# Shaping a nanobody against a DUF1828 protein

The target is a DUF1828 domain-containing protein from Colwelliaceae.

Target sequence: MVTWPALIKHDGEDELIYIESQTQWQNDEEMLLYIFTERDVLIDASGKVFSLSVLQQNINAEQHLAIASVDNILELVRAHAAISQQCCIEKIFCQTTAQAIELVKELAD

Starting nanobody sequence: QLQLQESGPGLVKPSETLSLTCTVSGGSVSSSGSYWGWIRQPPGKGLEWIGHIDHRGTTKYNPSLENRVTISVDTSKNQFSLKLSSVTAADTAVYYCARMVPLSPSNREGPVRGQGTLVTVSS

Here is the predicted structure of the unmutated complex.
């Protein structure tokens, strides 16, 4: 099952979407109106990578596609930060996958 | 500006086929890259995705419904439709048609949903 918070990553896009909780996911009335390809994924707080198209049908799906490392997630976070020209992109480091995901929320501030 | 309107019977008997039509205005069901779909909300429950069809006729359905559901397009009337066979009381819901879109931060147009129509399955 998904461990929250999580990031949505569209294939081919550097912008990440932060989702804080399952309640936020389930209350989004437009979530079911989006089309996901097989390459669109959710990365959870434990580093599990899920198919978005599968989660759209069943948020409690247990099967994941892969496990992302902290370094994998930080690479995504750095690419995301570069869109808004955040300073000190090279200094973005953390110890855990959960911390890396939380950086996306903080960069929106 | 794209508008969607559901139409069809509001009352369907158990075991029969629920049939709804969505009329599209301000756009074309034949548009390349467009996905036309149905969602529903049973009373007191969350939204449930039913399925969609693209301009080439390729369909994708919710696995829990796929043996009973058919979505089709009538390009001459600029409409798409839902048929759900063998209905029971569990199929009572507000049904919405929609233009569905890829989720992308660079996509500046969001999805469009109809106002919904209540379909009651009852003797």
């Amino acid at each position: 099952m998904v461990t929250w918070p999580a990031l949505i990553k569209h294939d081919g896009e550097d912008e990440l979407i932060y989702i804080e909780s399952q309640t936020q996911w389930q209350n989004d009335e437009e979530m079911l109106l989006y089309i996901f390809t097989e390459r669109d994924v959710l990365i959870d707080a434990s580093g599990k990578v899920f198919s978005l198209s599968v989660l759209q049908q069943n948020i409690n799906a247990e099967q994941h596609l892969a496990i992302a490392s902290v370094d994998n997630i930080l690479e995504l976070v750095r690419a995301h930060a570069a869109i808004s020209q955040q300073c000190c992109i090279e200094k973005i480091f953390c110890q855990t996958t959960a911390q890396a995901i939380e950086l996306v929320k903080e960069l929106a501030d | 500006q794209l508008q969607l309107q559901e139409s069809g019977p509001g009352l369907v008997k158990p075991s029969e086929t629920l049939s709804l039509t969505c009329t599209v205005s301000g756009g074309s069901v034949s548009s390349s890259g467009s996905y036309w779909g149905w969602i529903r909300q049973p009373p007191g429950k969350g939204l449930e995705w039913i399925g969609h069809i693209d301009h080439r006729g390729t369909t994708k359905y919710n696995p829990s419904l796929e043996n009973r559901v058919t979505i089709s397009v009538d390009t001459s009337k600029n409409q798409f439709s839902l048929k759900l066979s063998s209905v029971t009381a569990a199929d009572t819901a507000v049904y919405y048609c929609a233009r569905m879109v890829p989720l992308s931060p660079s996509n500046r147009e969001g999805p469009v949903r109809g106002q919904g129509t209540l379909v009651t399955v009852s003797s």

Every structure and every effect on binding here comes from computation, not experiment.

## Trial 1: M100W, V101F, P111H

What's the predicted effect of M100W, V101F and P111H (numbered sequentially along the chain) on binding? Negative, and strongly so. In the starting design, our template, these CDR3 residues lie against the target: Met100 on Leu33 and Ile35, Val101 on Tyr34, and Pro111 on Leu33 and Tyr34. The mutant cannot be placed reliably. Three larger side chains may crowd the site, but none can be blamed individually, and the template stands.

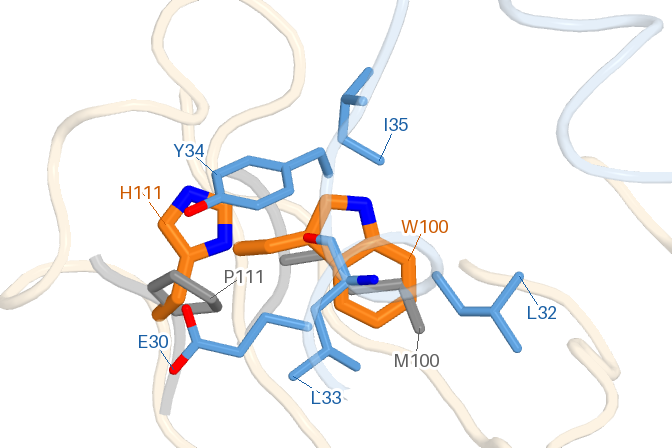
M100W and P111H laid onto the template's pose, with old side chains gray, new ones orange, and target Glu30 and Leu32 through Ile35 blue. Only one of the repeated predictions is pictured each time, with dashes for its possible hydrogen bonds; a bond that most other predictions lack is treated as absent in the text.

## Trial 2: Y35N

Could Y35N cost the binder some of its grip? No, the modelled grip stays about as before. The binder's Tyr35, in CDR1, rests against target Ile35, and the smaller asparagine does too. The aromatic ring seems dispensable, but removing it earns nothing, so tyrosine stays.

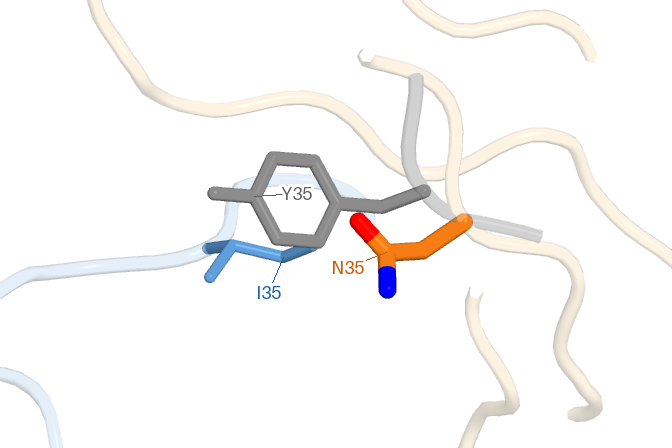
Y35N beside target Ile35.

## Trial 3: V101F

Does V101F alone reduce binding? Yes, predicted binding falls. The binder's Val101 touches target Tyr34 and forms backbone-to-backbone hydrogen bonds with target Leu33 and Ile35. With phenylalanine, no dependable binding arrangement emerges. Such bonds need the two chains close together, and a bulky ring may make that fit harder. We keep valine.

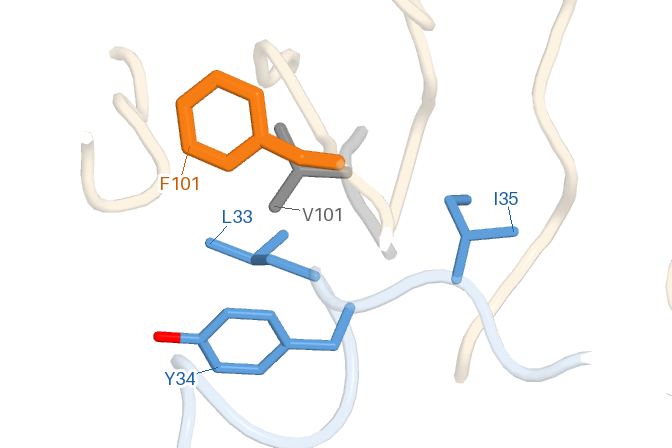
V101F with target Leu33, Tyr34 and Ile35.

## Trial 4: L103N, S106T

What are L103N and S106T, both in CDR3, expected to do to binding? Likely nothing. Asparagine gives up leucine's contact with target Phe36, but retains the packing against His10 and Tyr34, a hydrogen bond to His10 and the backbone pairing with Ile35. Binder position 106 makes no lasting contact either way, while the binder's Leu47 picks up target Leu32. These small changes may cancel, and neither mutation is kept.

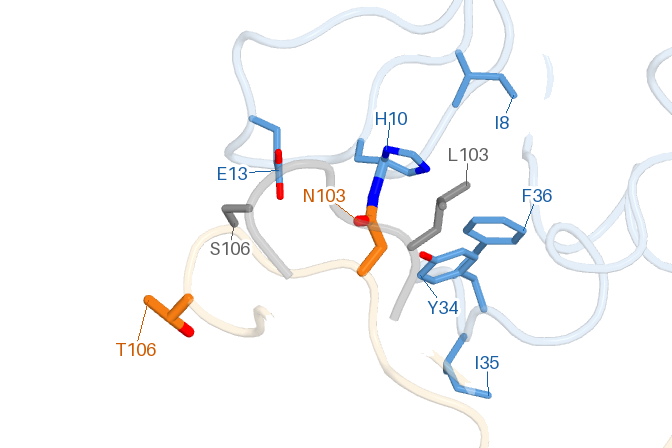
L103N and S106T with target residues including His10, Tyr34, Ile35 and Phe36.

## Trial 5: M100A, E109D

What's the computed effect of M100A with E109D? Negative. The binder's Met100 covers target Leu33 and Ile35, whereas its Glu109, further along CDR3, has no steady partner. The mutant's placement is uncertain. Alanine is probably too short to cover those hydrophobic side chains, though the two mutations are not tested separately. Both are dropped.

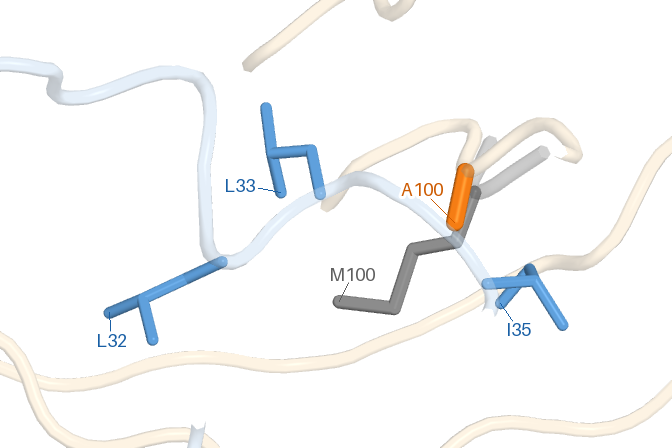
M100A with target Leu32, Leu33 and Ile35.

## Trial 6: S106P

Could S106P loosen the binder's hold? No, the predicted hold is about the same. Neither serine nor proline engages the target consistently from this CDR3 position, so restricting the backbone here appears to matter little. The template is unchanged.

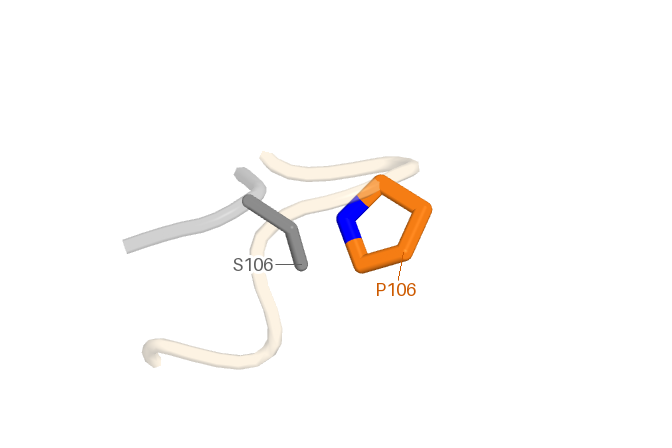
S106P, with the old binder laid onto the new pose and no target residue near enough to draw.

## Trial 7: V101M, P102M, P111M

Do V101M, P102M and P111M reduce binding? Yes, they are predicted to reduce it. In the template, Val101 pairs with the target's backbone, Pro102 grazes target Tyr34 and Ile35, and Pro111 meets target Leu33 and Tyr34. The mutant's contacts cannot be read with confidence. Replacing two prolines and a branched valine with flexible methionines may leave CDR3 less able to hold its shape. None carries forward.

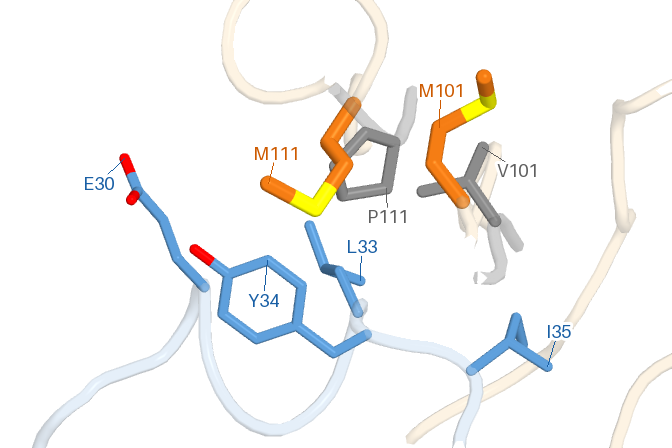
V101M and P111M with target Glu30, Leu33, Tyr34 and Ile35.

## Trial 8: H52M, P111W

What are H52M and P111W expected to do to binding? Likely enhance it, and greatly. In CDR2, methionine sits against target Ile35 as histidine does. In CDR3, tryptophan keeps proline's contacts with target Leu33 and Tyr34 and extends along the target helix to Glu29 and Glu30. The binder's framework gains contacts too: Ile39 with target Leu32, Leu47 with target Asn27, and Trp49 with target Gln56.

The broad indole ring plausibly buries more of the helix, although methionine may also suit the hydrophobic Ile35 better than histidine does. The credit belongs to the pair, and this design becomes the template.

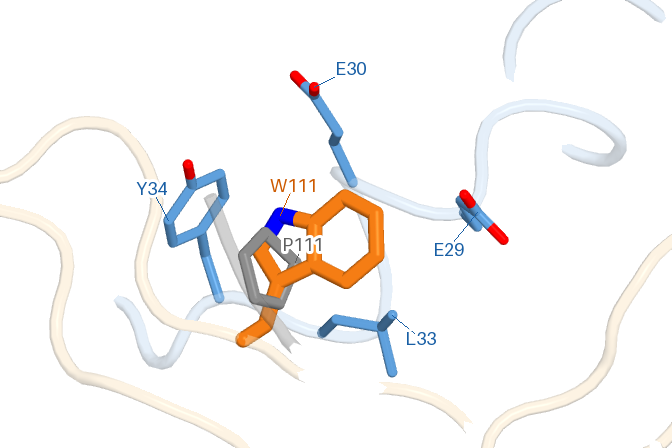
P111W with target Glu29, Glu30, Leu33 and Tyr34.

## Trial 9: S104V

What's the modelled effect of S104V on binding? Neutral. Ser104 in CDR3 only brushes target Glu13, and valine finds no stable contact. The binder's neighboring Pro105 also loses its packing against Glu13, which suggests that this contact is worth little. Serine remains.

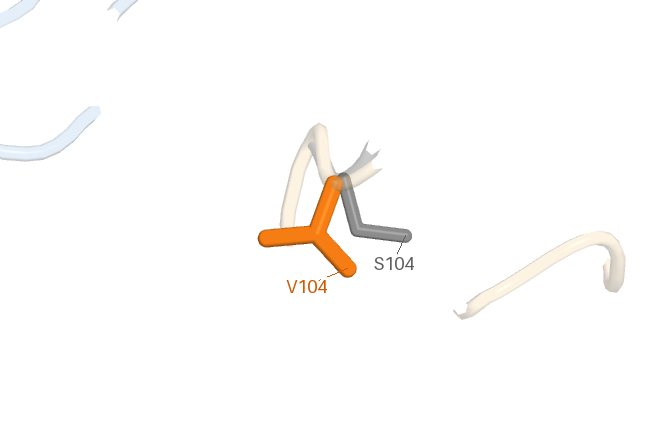
S104V, with no target residue close enough to show.

## Trial 10: M52L, P102N, R108V

Could M52L, P102N and R108V cost the binder some grip? Yes, the predicted grip loosens sharply. The template's Met52 lies against target Ile35, its Pro102 skims the same residue, and its Arg108 makes a backbone hydrogen bond to target Tyr34. The mutant has no trustworthy placement, so contacts cannot identify the cause. Losing proline's rigidity is one possibility, as in trial 7. All three are discarded.

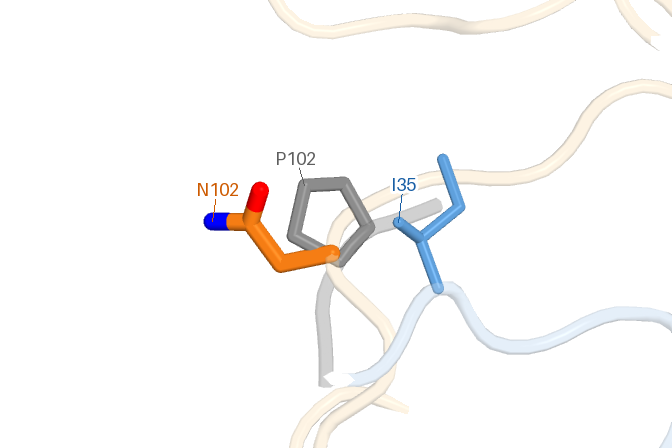
P102N laid onto the template's pose, beside target Ile35.

## Trial 11: A98V

Does A98V reduce binding? Yes, computed binding drops steeply. Ala98, at the base of CDR3, only just reaches target Leu33 in the template, and the valine mutant finds no convincing fit. A light contact need not mean spare room: valine's branch may crowd Leu33 or nearby binder side chains. Alanine stays.

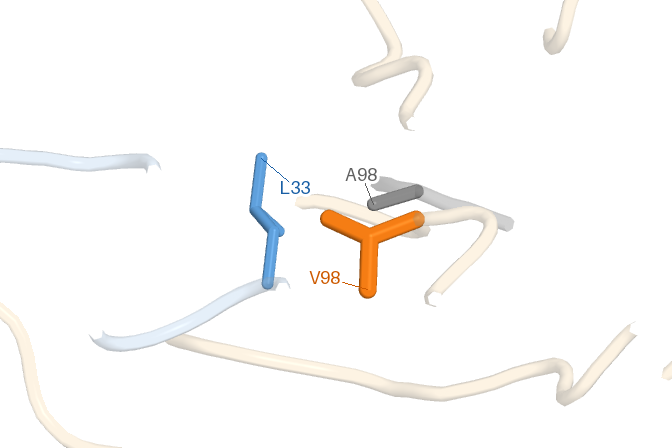
A98V beside target Leu33.

## Trial 12: L103Y

What's L103Y predicted to do to binding? Likely enhance it. In the current template, Leu103 touches target His10 and Tyr34 and pairs with the backbone of target Ile35. Tyrosine preserves all of this and also reaches target Phe36. Its ring probably fits this aromatic cluster more fully than leucine or asparagine can. L103Y joins the template.

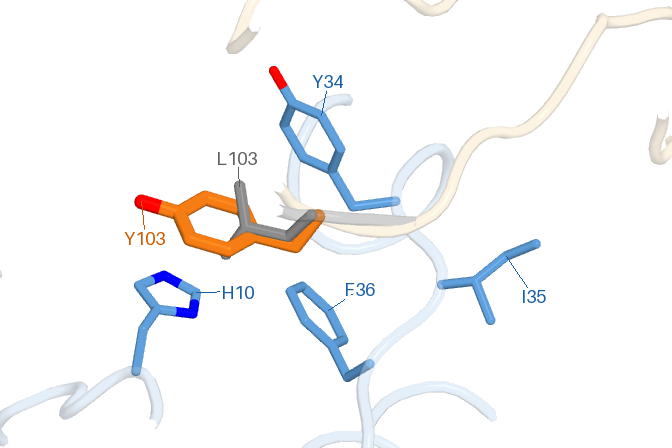
L103Y with target His10, Tyr34, Ile35 and Phe36.

## Trial 13: T58S, P105M, S106R

What's the predicted effect of T58S, P105M and S106R? Positive. Position 58 in CDR2 has no regular target contact before or after, and Met105 in CDR3 gives up proline's contact with target Glu13. The binder's new Arg106, however, forms a salt bridge with Glu13 and leans on target Tyr34.

Arginine has the reach and positive charge that serine, threonine and proline lack here, making it the likeliest contributor, though it is not tested alone. All three mutations enter the template.

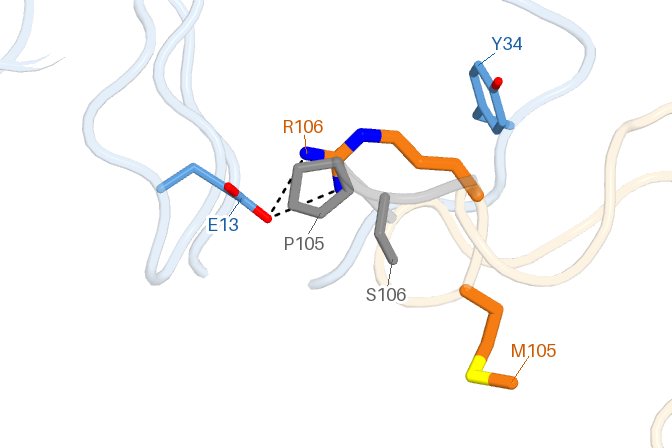
S106R and P105M with target Glu13 and Tyr34, the old binder laid onto the new pose.

## Trial 14: M100W

Could M100W by itself cost the binder some grip? Yes, the modelled grip loosens greatly. The binder's Met100 nestles against target Leu33 and Ile35, while the tryptophan mutant cannot be positioned with any certainty. A slender, flexible chain apparently fits where a rigid double ring does not, which may also help explain trial 1. We keep methionine.

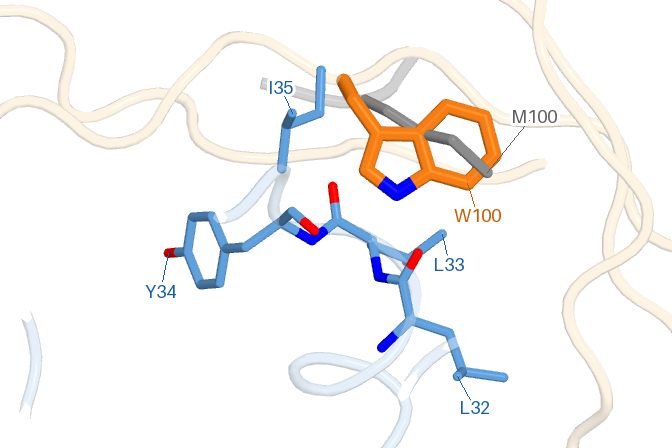
M100W laid onto the template's pose, with target Leu32, Leu33, Tyr34 and Ile35.

## Trial 15: Y35F, V101F, Y103I

Do Y35F, V101F and Y103I reduce binding? Yes, the predicted loss is large. The binder's Phe35 still meets target Ile35, and its Phe101 keeps the backbone bonds while adding contact with target Tyr34. Its Ile103 retains the packing but cannot make the hydrogen bond to target His10 that Tyr103 forms in the current template.

Elsewhere, binder Trp111 loses target Glu30, while binder Leu47 and Arg113 gain target Leu32 and Glu29, respectively. V101F is already unfavorable alone in trial 3, and losing tyrosine's ring and hydroxyl at 103 may add to the cost. The template stands.

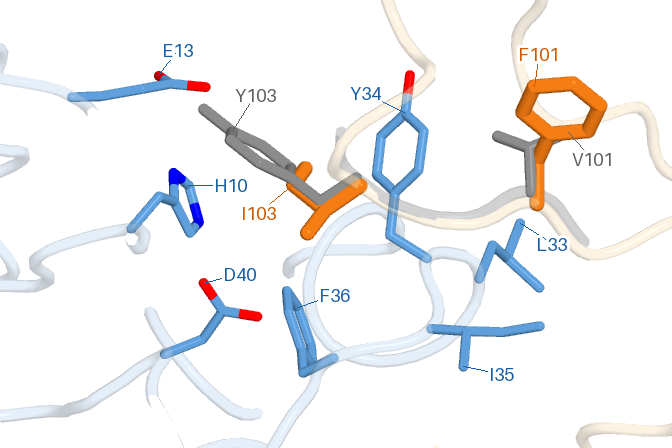
Y103I and V101F with target residues including His10, Leu33, Tyr34, Ile35 and Phe36.

## Trial 16: M100R, Y103F, W111P

What are M100R, Y103F and W111P expected to do to binding? Likely diminish it, by a lot. In CDR3, Arg100 keeps methionine's packing and adds hydrogen bonds to target Gln56 and the backbone of target Leu32 and Tyr34. But Phe103 loses the hydrogen bond to target His10, and Pro111 no longer reaches target Glu29 or Glu30. The framework loses contacts with target Asn27 and Gln56, though it gains one with Leu32.

Placing a charge among hydrophobic residues and uncovering the helix may outweigh the new bonds, but we cannot separate the causes. None of these mutations is adopted.

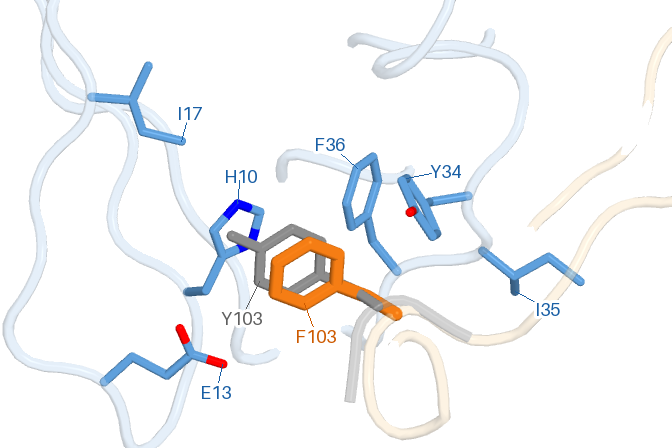
Y103F with target residues including His10, Tyr34, Ile35 and Phe36.

## What does this target want from a binder?

The best design comes from trial 13. It carries H52M, T58S, L103Y, P105M, S106R and P111W, has a confidently modelled interface, and is predicted to bind far better than the start.

Final sequence: QLQLQESGPGLVKPSETLSLTCTVSGGSVSSSGSYWGWIRQPPGKGLEWIGMIDHRGSTKYNPSLENRVTISVDTSKNQFSLKLSSVTAADTAVYYCARMVPYSMRNREGWVRGQGTLVTVSS

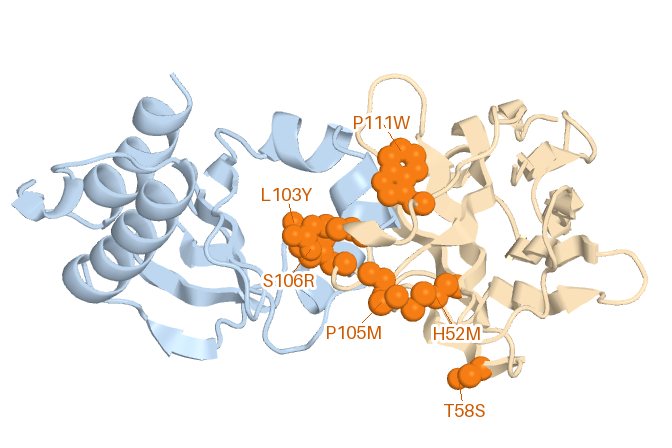
The whole final complex, with the target pale blue, the binder pale orange and side chains that differ from the start as orange spheres.

The predictions favor a binder that covers the target's hydrophobic stretch from Leu32 to Phe36 and pairs with its backbone through binder positions 101 and 103. On the binder, they favor a small alanine at 98, a flexible methionine at 100, a compact valine at 101 and a tyrosine at 103 for the target's aromatic cluster. With support only from combined mutations, they also favor tryptophan at 111 across the target helix, methionine at 52 against target Ile35, and arginine at 106 opposite target Glu13. The framework completes the modelled interface, notably through packing by Ile39, Leu47 and Trp49 and a salt bridge from Arg113 to target Glu29.

The same predictions argue against added bulk at binder positions 98, 100 and 101 and, less firmly, against shrinking or charging position 100 or replacing Pro102. Large rings seem to pay where they reach additional target surface, at 103 and 111, and to cost where the fit is already close.